# Designing a nanobody against 3'(2'),5'-bisphosphate nucleotidase

The target was 3'(2'),5'-bisphosphate nucleotidase from Pentapetalae, possibly a single domain of it: MEPLHRKNKPISWLKSAIPVRVSSVDNPALATFCEPVEKSNSSHSFTAGLAHSVGLRKEPLRVYSMVKYAAIARGDAEIFMKFARTGYKEKIWDHAAGVIIIEKAGGVVTDAGGSRLDFSKGMFLEDLDRGIIACCGAKLHERIVGAVDASWNSSSL

The starting nanobody, numbered sequentially along its chain, was: QVQLQESGGGLVQAGGSLRLSCTASGRTDYVLSSGWFRQAPGKDREFVAAIRWYLGKTDNAGSVKGRFTISRDNAKNTVYLQMNSLKPEDTAVYYCAASNSYKIREERLYLYWGQGTQVTVSS

Predicted structure:
């Protein structure tokens, strides 16, 4: 049971403000991206270069995996990016609930190639293209995926 | 479920123009891109043009570049193919398709298809 103390705001206070929903920011210069703190699960140098190429000006928010989709759902960040190492397999339980929350709130989640995630293939996300990109809205999401296409093609040569 | 309805096909003389429309209904919140494909009698279906829904980035097959323009009206969930300078070689059934991917040239990723509309270009 959670402590009953003043750190936990009553549910009625949250309902009396506005519905929780993703940020409406679609200007890259005003957007904040988040990424895993674990360097083994993300190349921070690649995401920094990608952020620069898209025009993101704000410093990244580095989060543990439990926070990633919640940060977008609350509006603390507009973008989540994760580019897994070759051979890493994403487990469905790390993603399924968060993806639903983001999509219901008006956001978009795909792999880095721009295809939506497929949760029907067992405990791992199979056929995942390079990584995962989640955004608060579709315009920003499309910009990020487009920048990945440009960066990945040049770096693979 | 996404349903796609094409319209605007017909008979036109060479050099003429047609505008095809494709209206999407149903679970369109999952759609990320739309495309037009065509199939002439006795030939394989081929890519014509595609558009990413939200920023409007487009791609055209080389054979129609400069003559066909794909566009989208976000408010109406409708994609258009403006076909100018039509040639008899453009005669085909034109299919609208929708995808939940930004990979707009990959036909296999288009999950929803219209019934097709006939375009006939007479010489």
């Amino acid at each position: 049971m959670e402590p009953l103390h003043r750190k936990n705001k009553p549910i009625s206070w949250l309902k009396s403000a506005i519905p929780v929903r993703v940020s409406s920011v679609d200007n890259p210069a005003l957007a904040t991206f988040c990424e895993p703190v674990e360097k083994s699960n993300s190349s921070h140098s690649f995401t920094a270069g990608l952020a620069h190429s898209v025009g993101l000006r704000k410093e990244p928010l580095r989060v543990y995996s439990m926070v990633k989709y919640a940060a977008i759902a609350r509006g603390d960040a507009e973008i989540f990016m994760k580019f897994a190492r070759t051979g890493y397999k994403e487990k469905i339980w790390d993603h399924a609930a968060g993806v639903i929350i983001i999509e219901k709130a008006g956001g978009v989640v795909t792999d880095a190639g721009g295809s939506r995630l497929d949760f029907s293939k067992g405990m791992f996300l199979e056929d995942l293209d390079r990584g995962i990109i989640a955004c608060c809205g579709a315009k920003l999401h499309e910009r990020i995926v487009g920048a990945v296409d440009a960066s990945w093609n040049s770096s693979s040569l | 479920q996404v349903q796609l309805q094409e319209s605007g096909g017909g008979l036109v003389q060479a050099g003429g123009s047609l505008r095809l429309s494709c209206t999407a209904s149903g679970r369109t919140d999952y759609v990320l891109s739309s495309g037009w494909f065509r199939q002439a009698p006795g030939k394989d279906r081929e890519f014509v043009a595609a558009i990413r829904w939200y920023l409007g980035k487009t791609d055209n097959a080389g054979s129609v570049k400069g003559r066909f323009t794909i566009s989208r009206d976000n408010a109406k969930n409708t994609v258009y193919l403006q076909m100018n300078s039509l040639k008899p070689e453009d005669t085909a059934v034109y299919y609208c398709a929708a995808s939940n991917s930004y990979k707009i040239r990959e036909e296999r990723l288009y999950l929803y298809w219209g019934q097709g509309t006939q375009v006939t270009v007479s010489s």

All structures and binding effects were predicted by evaluating computer-modelled interfaces, not measured.

Step 1. Two CDR1 substitutions, D to S at position 29 and V to I at position 31, ranked higher than the start and became the incumbent, the best design so far. The starting nanobody had no reliable placement on the target, but this one settled with S29 grazing target R116. I31 made no lasting contact, so the contacts did little to explain the gain.

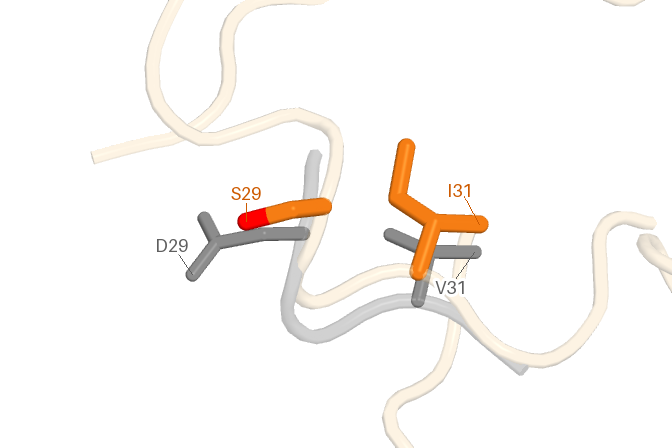
D to S at position 29 and V to I at position 31, with old side chains gray and new ones orange; target residues, blue in close-ups, are too distant to appear here. Only one of the repeated predictions is pictured each time, with dashes for its possible hydrogen bonds; the discussion ignores those that don't recur across predictions.

Step 2. With S to W at position 29, L to I at position 32 and Y to H at position 102, predicted affinity fell sharply. In the incumbent, L32 rested on target R116, while Y102 in CDR3 lay against target G114, H141, E142 and V145, hydrogen-bonding to the first two. The variant could not be placed reliably, possibly because that packing was disturbed.

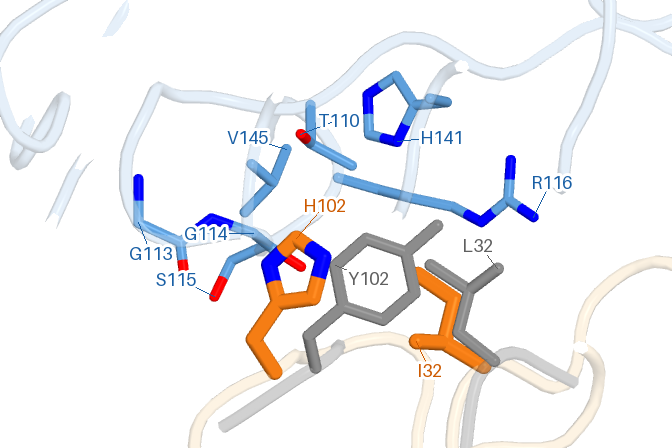
Y to H at position 102 and L to I at position 32, overlaid on the incumbent's pose near target G114, R116, H141 and V145.

Step 3. Combining L to D at position 55 with N to L at position 100 ranked far lower. L55 in CDR2 had packed against target K139 and E142, and N100 in CDR3 against target R116. No convincing binding mode remained. An aspartate beside E142 may have been repelled, though neither substitution was tested alone.

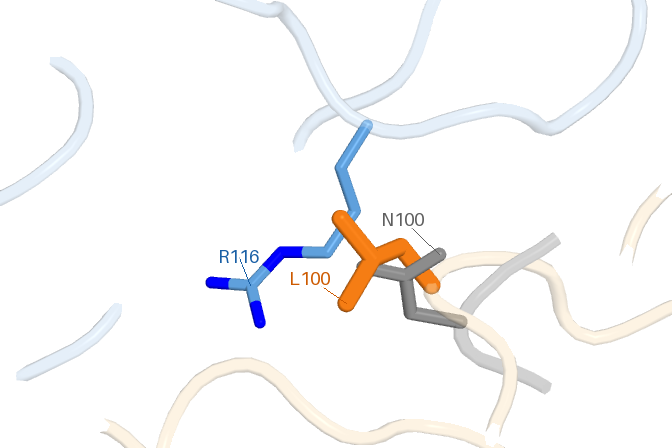
N to L at position 100, with target R116.

Step 4. The trio of L to Q at position 55, S to T at position 101 and L to K at position 109 came out far behind in the prediction. Besides removing the leucine from target K139 and E142, it replaced a serine that had hydrogen-bonded to target S115, which the binder's L109 had only brushed. The nanobody's position became uncertain.

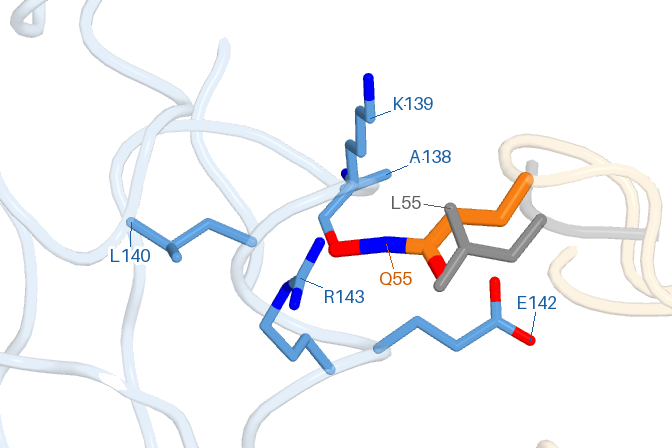
L to Q at position 55, near target K139, E142 and R143.

Step 5. Changing Y to Q at position 30, L to N at position 32 and L to T at position 55 was predicted to be very harmful. Y30 had made a backbone hydrogen bond to target R116, and both leucines had supplied packing. The complex lost its defined arrangement, perhaps because polar side chains sat less well against the hydrocarbon stems of target R116 and K139.

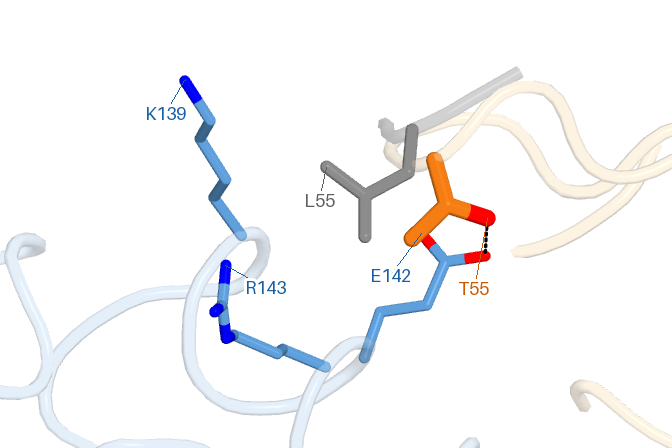
L to T at position 55, beside target K139, E142 and R143.

Step 6. On its own, N to E at position 100 ranked lower. N100 had leaned on target R116, so a negative charge there might have seemed a natural match. Yet the variant had no dependable placement, leaving no contacts to explain the loss.

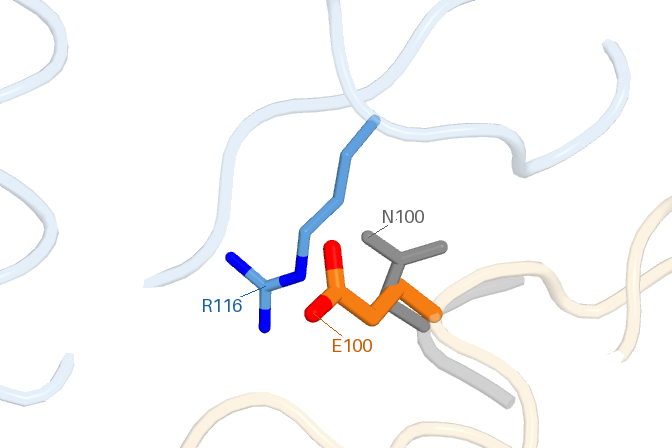
N to E at position 100, with target R116.

Step 7. After R to S at position 52 in CDR2, predicted affinity rose sharply, and the variant became the incumbent. The arginine had pressed against target E142 without forming a salt bridge, whereas the serine hydrogen-bonded to it. The binder's Y54 also gained packing against target V108 and K139, plus a backbone hydrogen bond to E142. Removing the bulky side chain probably let the loop seat more closely against the target helix.

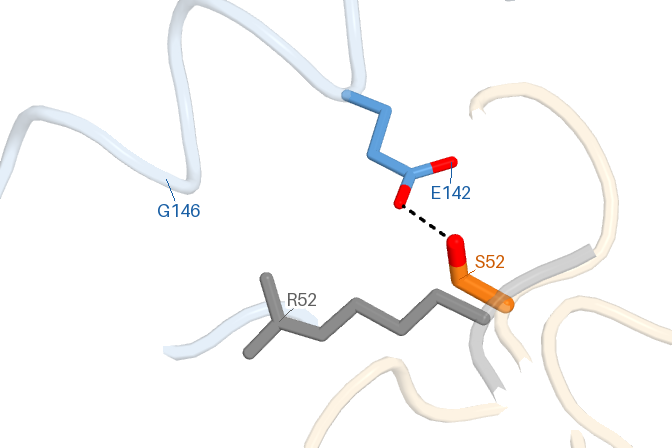
R to S at position 52, with target E142 and G146.

Step 8. A single CDR1 substitution, Y to R at position 30, came out far behind in the prediction. Y30 had held target R116 through a backbone hydrogen bond, and the variant no longer docked in a well-defined way. Repulsion between the two arginines may have contributed in this sequence background.

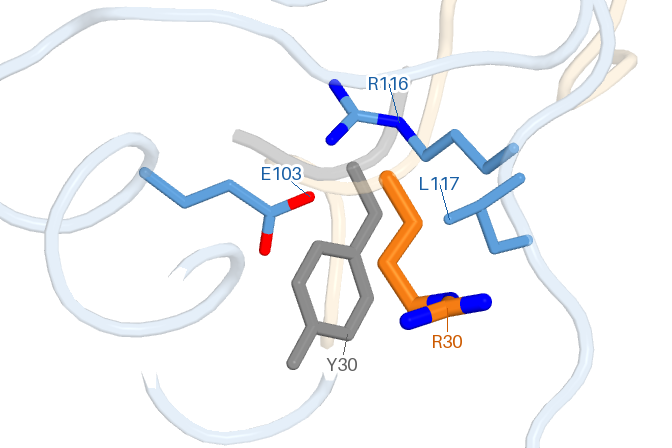
Y to R at position 30, near target E103, R116 and L117.

Step 9. Together, L to M at position 32, L to V at position 55 and Y to L at position 102 ranked far lower. In the incumbent, L32 now touched target V108 as well as R116, and L55 spanned target K139, E142 and R143. All the replacements were hydrophobic, yet no credible complex emerged, suggesting that shape mattered at one or more of these positions.

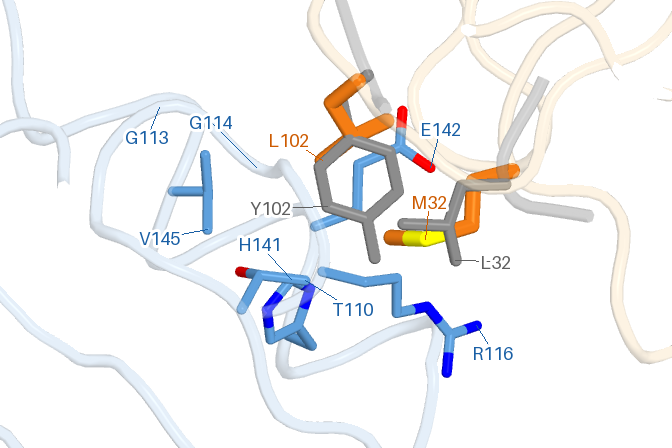
Y to L at position 102 and L to M at position 32, among target G114, R116, H141, E142 and V145.

Step 10. Pairing Y to N at position 30 with K to L at position 57 was predicted to be very harmful. Y30 had supplied its backbone bond to target R116, while K57 in CDR2 had only skimmed target E142. The variant's placement was unresolved, and those modest contacts did not explain so large a drop.

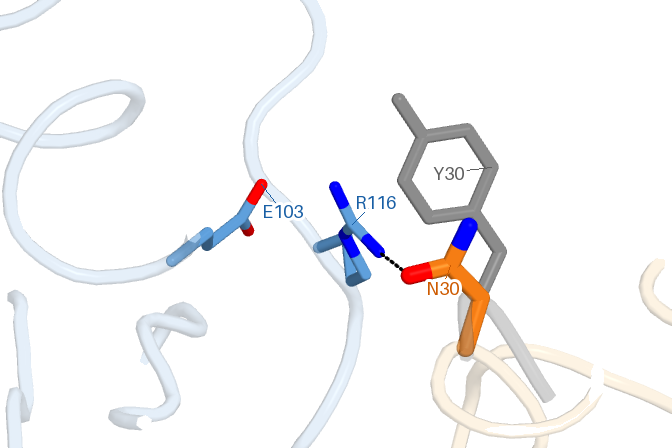
Y to N at position 30, with target E103 and R116.

Step 11. With S to D at position 29 and N to E at position 100, predicted affinity fell. E100 kept the asparagine's packing and backbone pairing with target R116, but D29 lost the serine's backbone hydrogen bond to that residue. The binder's Y30 gained contacts with target E103 and R116, while its L32 left target V108. Neither new acid formed a salt bridge with R116, so the added charge apparently bought little.

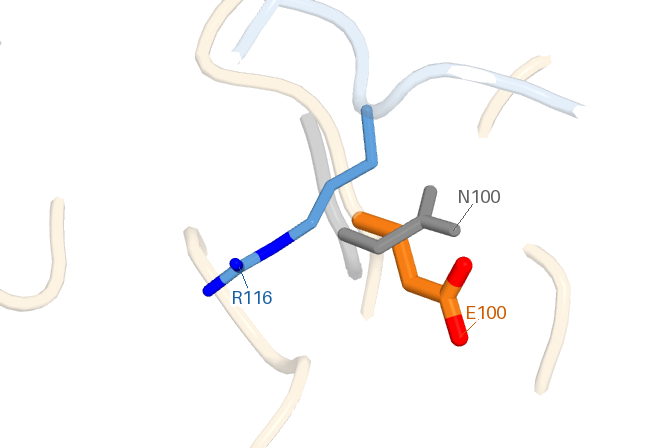
N to E at position 100, beside target R116.

Step 12. The combination of Y to R at position 30, N to E at position 100 and I to L at position 104 came out ahead in the prediction and became the incumbent. R30 formed a salt bridge with target E103, kept the backbone bond to target R116 and packed against it despite their like charges. E100 preserved its predecessor's contacts, and position 104 made no persistent contact before or after. R30 and E100 had each ranked lower without the other, so the glutamate may have offset the crowded positive charge, although a role for L104 could not be excluded.

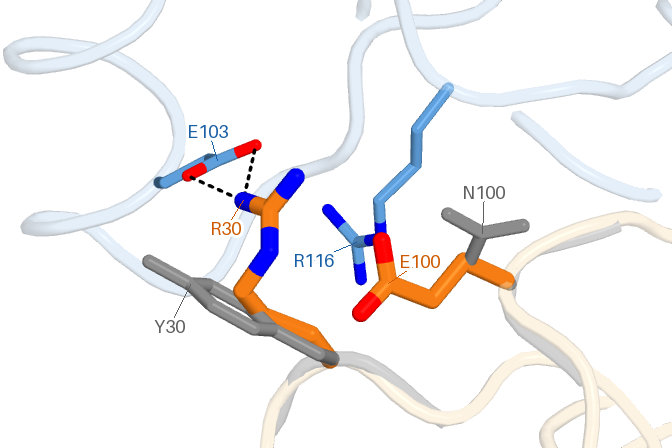
N to E at position 100 and Y to R at position 30, with target E103 and R116.

Step 13. Tested alone, Y to H at position 102 ranked far lower. Histidine kept the contacts with target G114, E142 and V145, and even made a hydrogen bond to target H141 that the incumbent now lacked. The losses lay elsewhere: the binder's L32 parted from target R116, and its Y54 from target K139 and E142. The larger tyrosine ring may have helped hold the other loops in place.

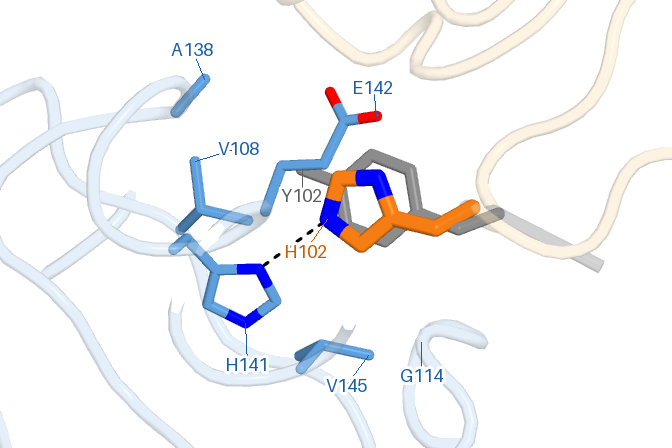
Y to H at position 102, among target G114, H141, E142 and V145.

Step 14. Substituting L to F at position 32 and E to V at position 106 made predicted affinity fall steeply. F32 stayed on target V108 but traded R116 for T110, while position 106 had no stable contact either way. The binder's E100 gained a salt bridge with target R116, but both it and R30 lost their backbone bonds to that residue, and S101 stopped packing against target S115. The bigger ring may have wedged the loops out of alignment.

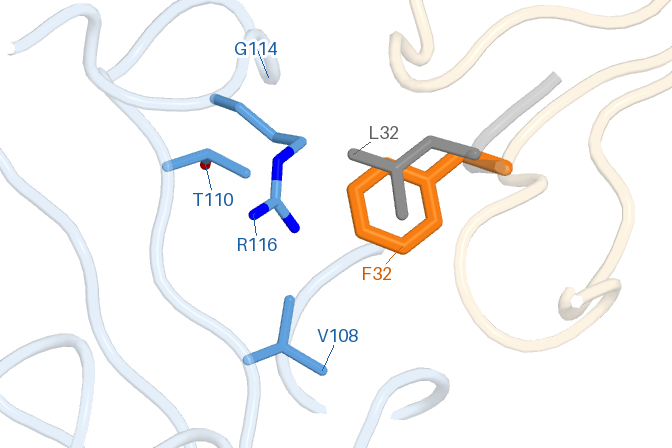
L to F at position 32, with target V108, T110, G114 and R116.

Step 15. A variant carrying L to K at position 32, L to W at position 55 and Y to F at position 102 came out far behind in the prediction. It had no trustworthy docking arrangement. A lysine beside target R116 and a bulky tryptophan against the target helix were both plausible causes, and the effect of losing the tyrosine hydroxyl could not be separated from theirs.

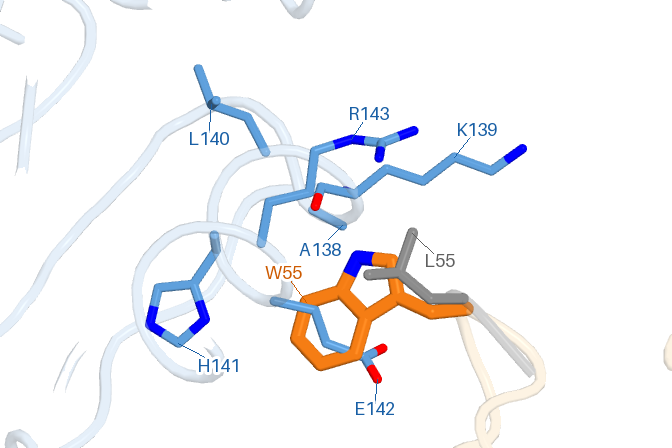
L to W at position 55, overlaid on the incumbent's pose near target K139, E142 and R143.

Step 16. Changing R to V at position 30 and Y to F at position 54 was predicted to be harmless but no real gain, so the incumbent stayed. V30 gave up the salt bridge to target E103 and only grazed R116. F54 retained the tyrosine's contacts with target A138, K139 and E142 and added packing against V108. Either that packing made up for the losses, or the arginine's contacts were worth little overall.

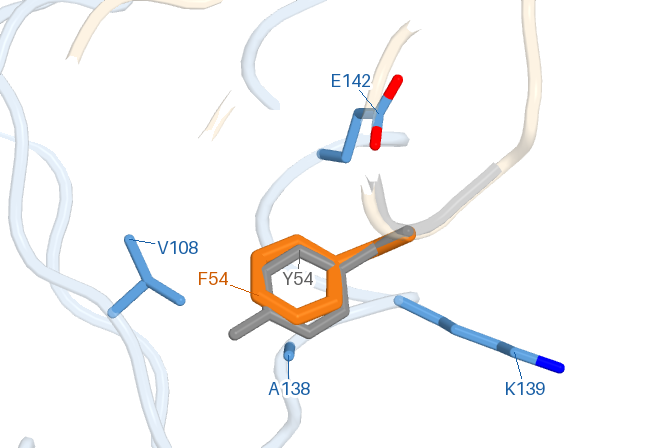
Y to F at position 54, with target V108, A138, K139 and E142.

Step 17. The lone substitution S to T at position 101 ranked far lower. Serine had hydrogen-bonded to target S115 and the backbone of target G114. Threonine still touched S115 but made neither bond, and the binder's Y102 lost its packing against G114. There seemed to be no room for the extra methyl group while keeping the hydroxyl aligned.

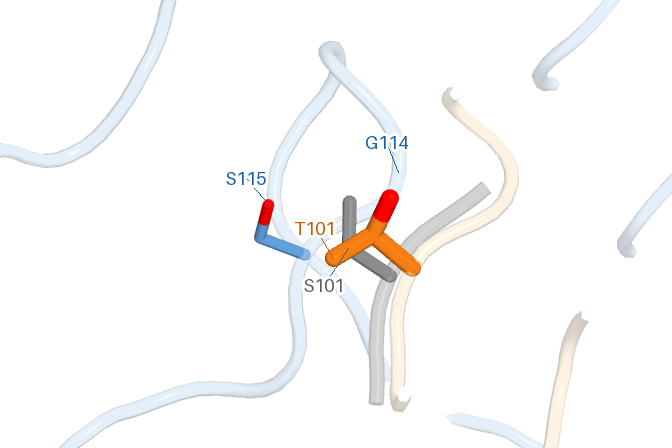
S to T at position 101, with target G114 and S115.

Step 18. Introducing R to F at position 30, Y to N at position 54 and S to Y at position 101 was predicted to be very harmful. These removed the charge paired with target E103, the ring lying on target A138 and K139, and the serine bonded to target G114 and S115. No clear binding mode survived. Given the threonine result, crowding at position 101 was a likely contributor.

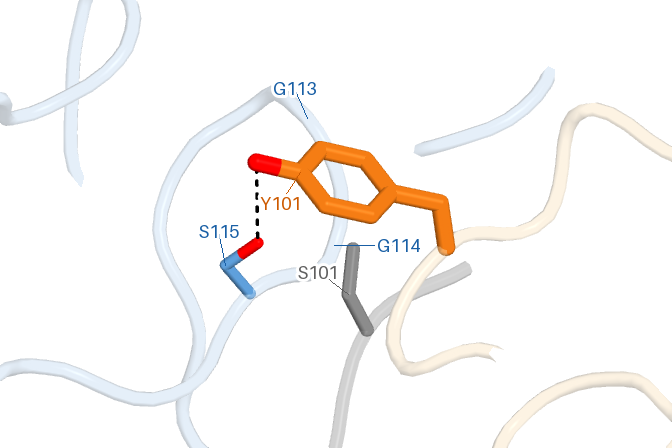
S to Y at position 101, near target G113, G114 and S115.

The best design was the incumbent from step 12: QVQLQESGGGLVQAGGSLRLSCTASGRTSRILSSGWFRQAPGKDREFVAAISWYLGKTDNAGSVKGRFTISRDNAKNTVYLQMNSLKPEDTAVYYCAASESYKLREERLYLYWGQGTQVTVSS

It carried S29, R30, I31, S52, E100 and L104 and ranked far higher than the start, with a moderately confident predicted interface.

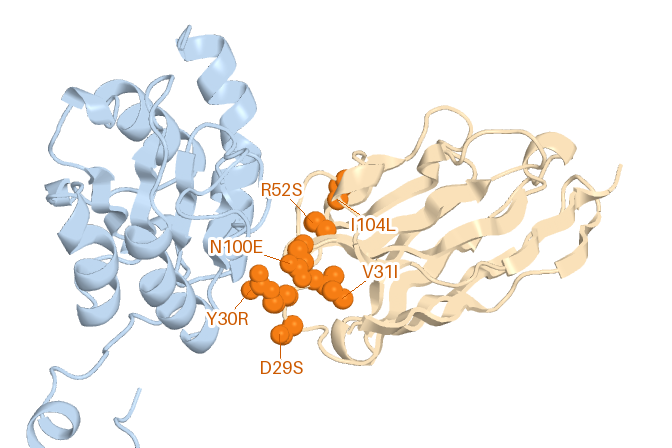
The whole final complex, with the target pale blue, the binder pale orange and side chains that differ from the start as orange spheres.

Overall, the predictions favored a binder that gripped both the target loop from G113 to R116 and the helix around E142. Along that loop, CDR3 paired backbones through E100 and Y102, with a small hydrogen-bonding serine preferred at position 101 and tyrosine at 102. The binder's K103, never varied, packed against target G113 and formed a salt bridge with target D129.

Against the helix, the predictions favored a small polar residue at binder position 52, an aromatic ring at 54, apparently with or without its hydroxyl, and leucine at 55. In CDR1, leucine at 32 bridged target V108 and R116. Every variant replacing either leucine ranked far lower, though always with other substitutions present. Arginine at 30 reached target E103, but it was favored only alongside E100 and L104, and valine could stand in when paired with F54.

The changes to avoid were extra bulk at binder positions 52 and 101, and probably 32, histidine at 102, and uncompensated charge near target R116. In these models, a close fit and intact hydrogen bonds appeared to count for more than placing opposite charges side by side.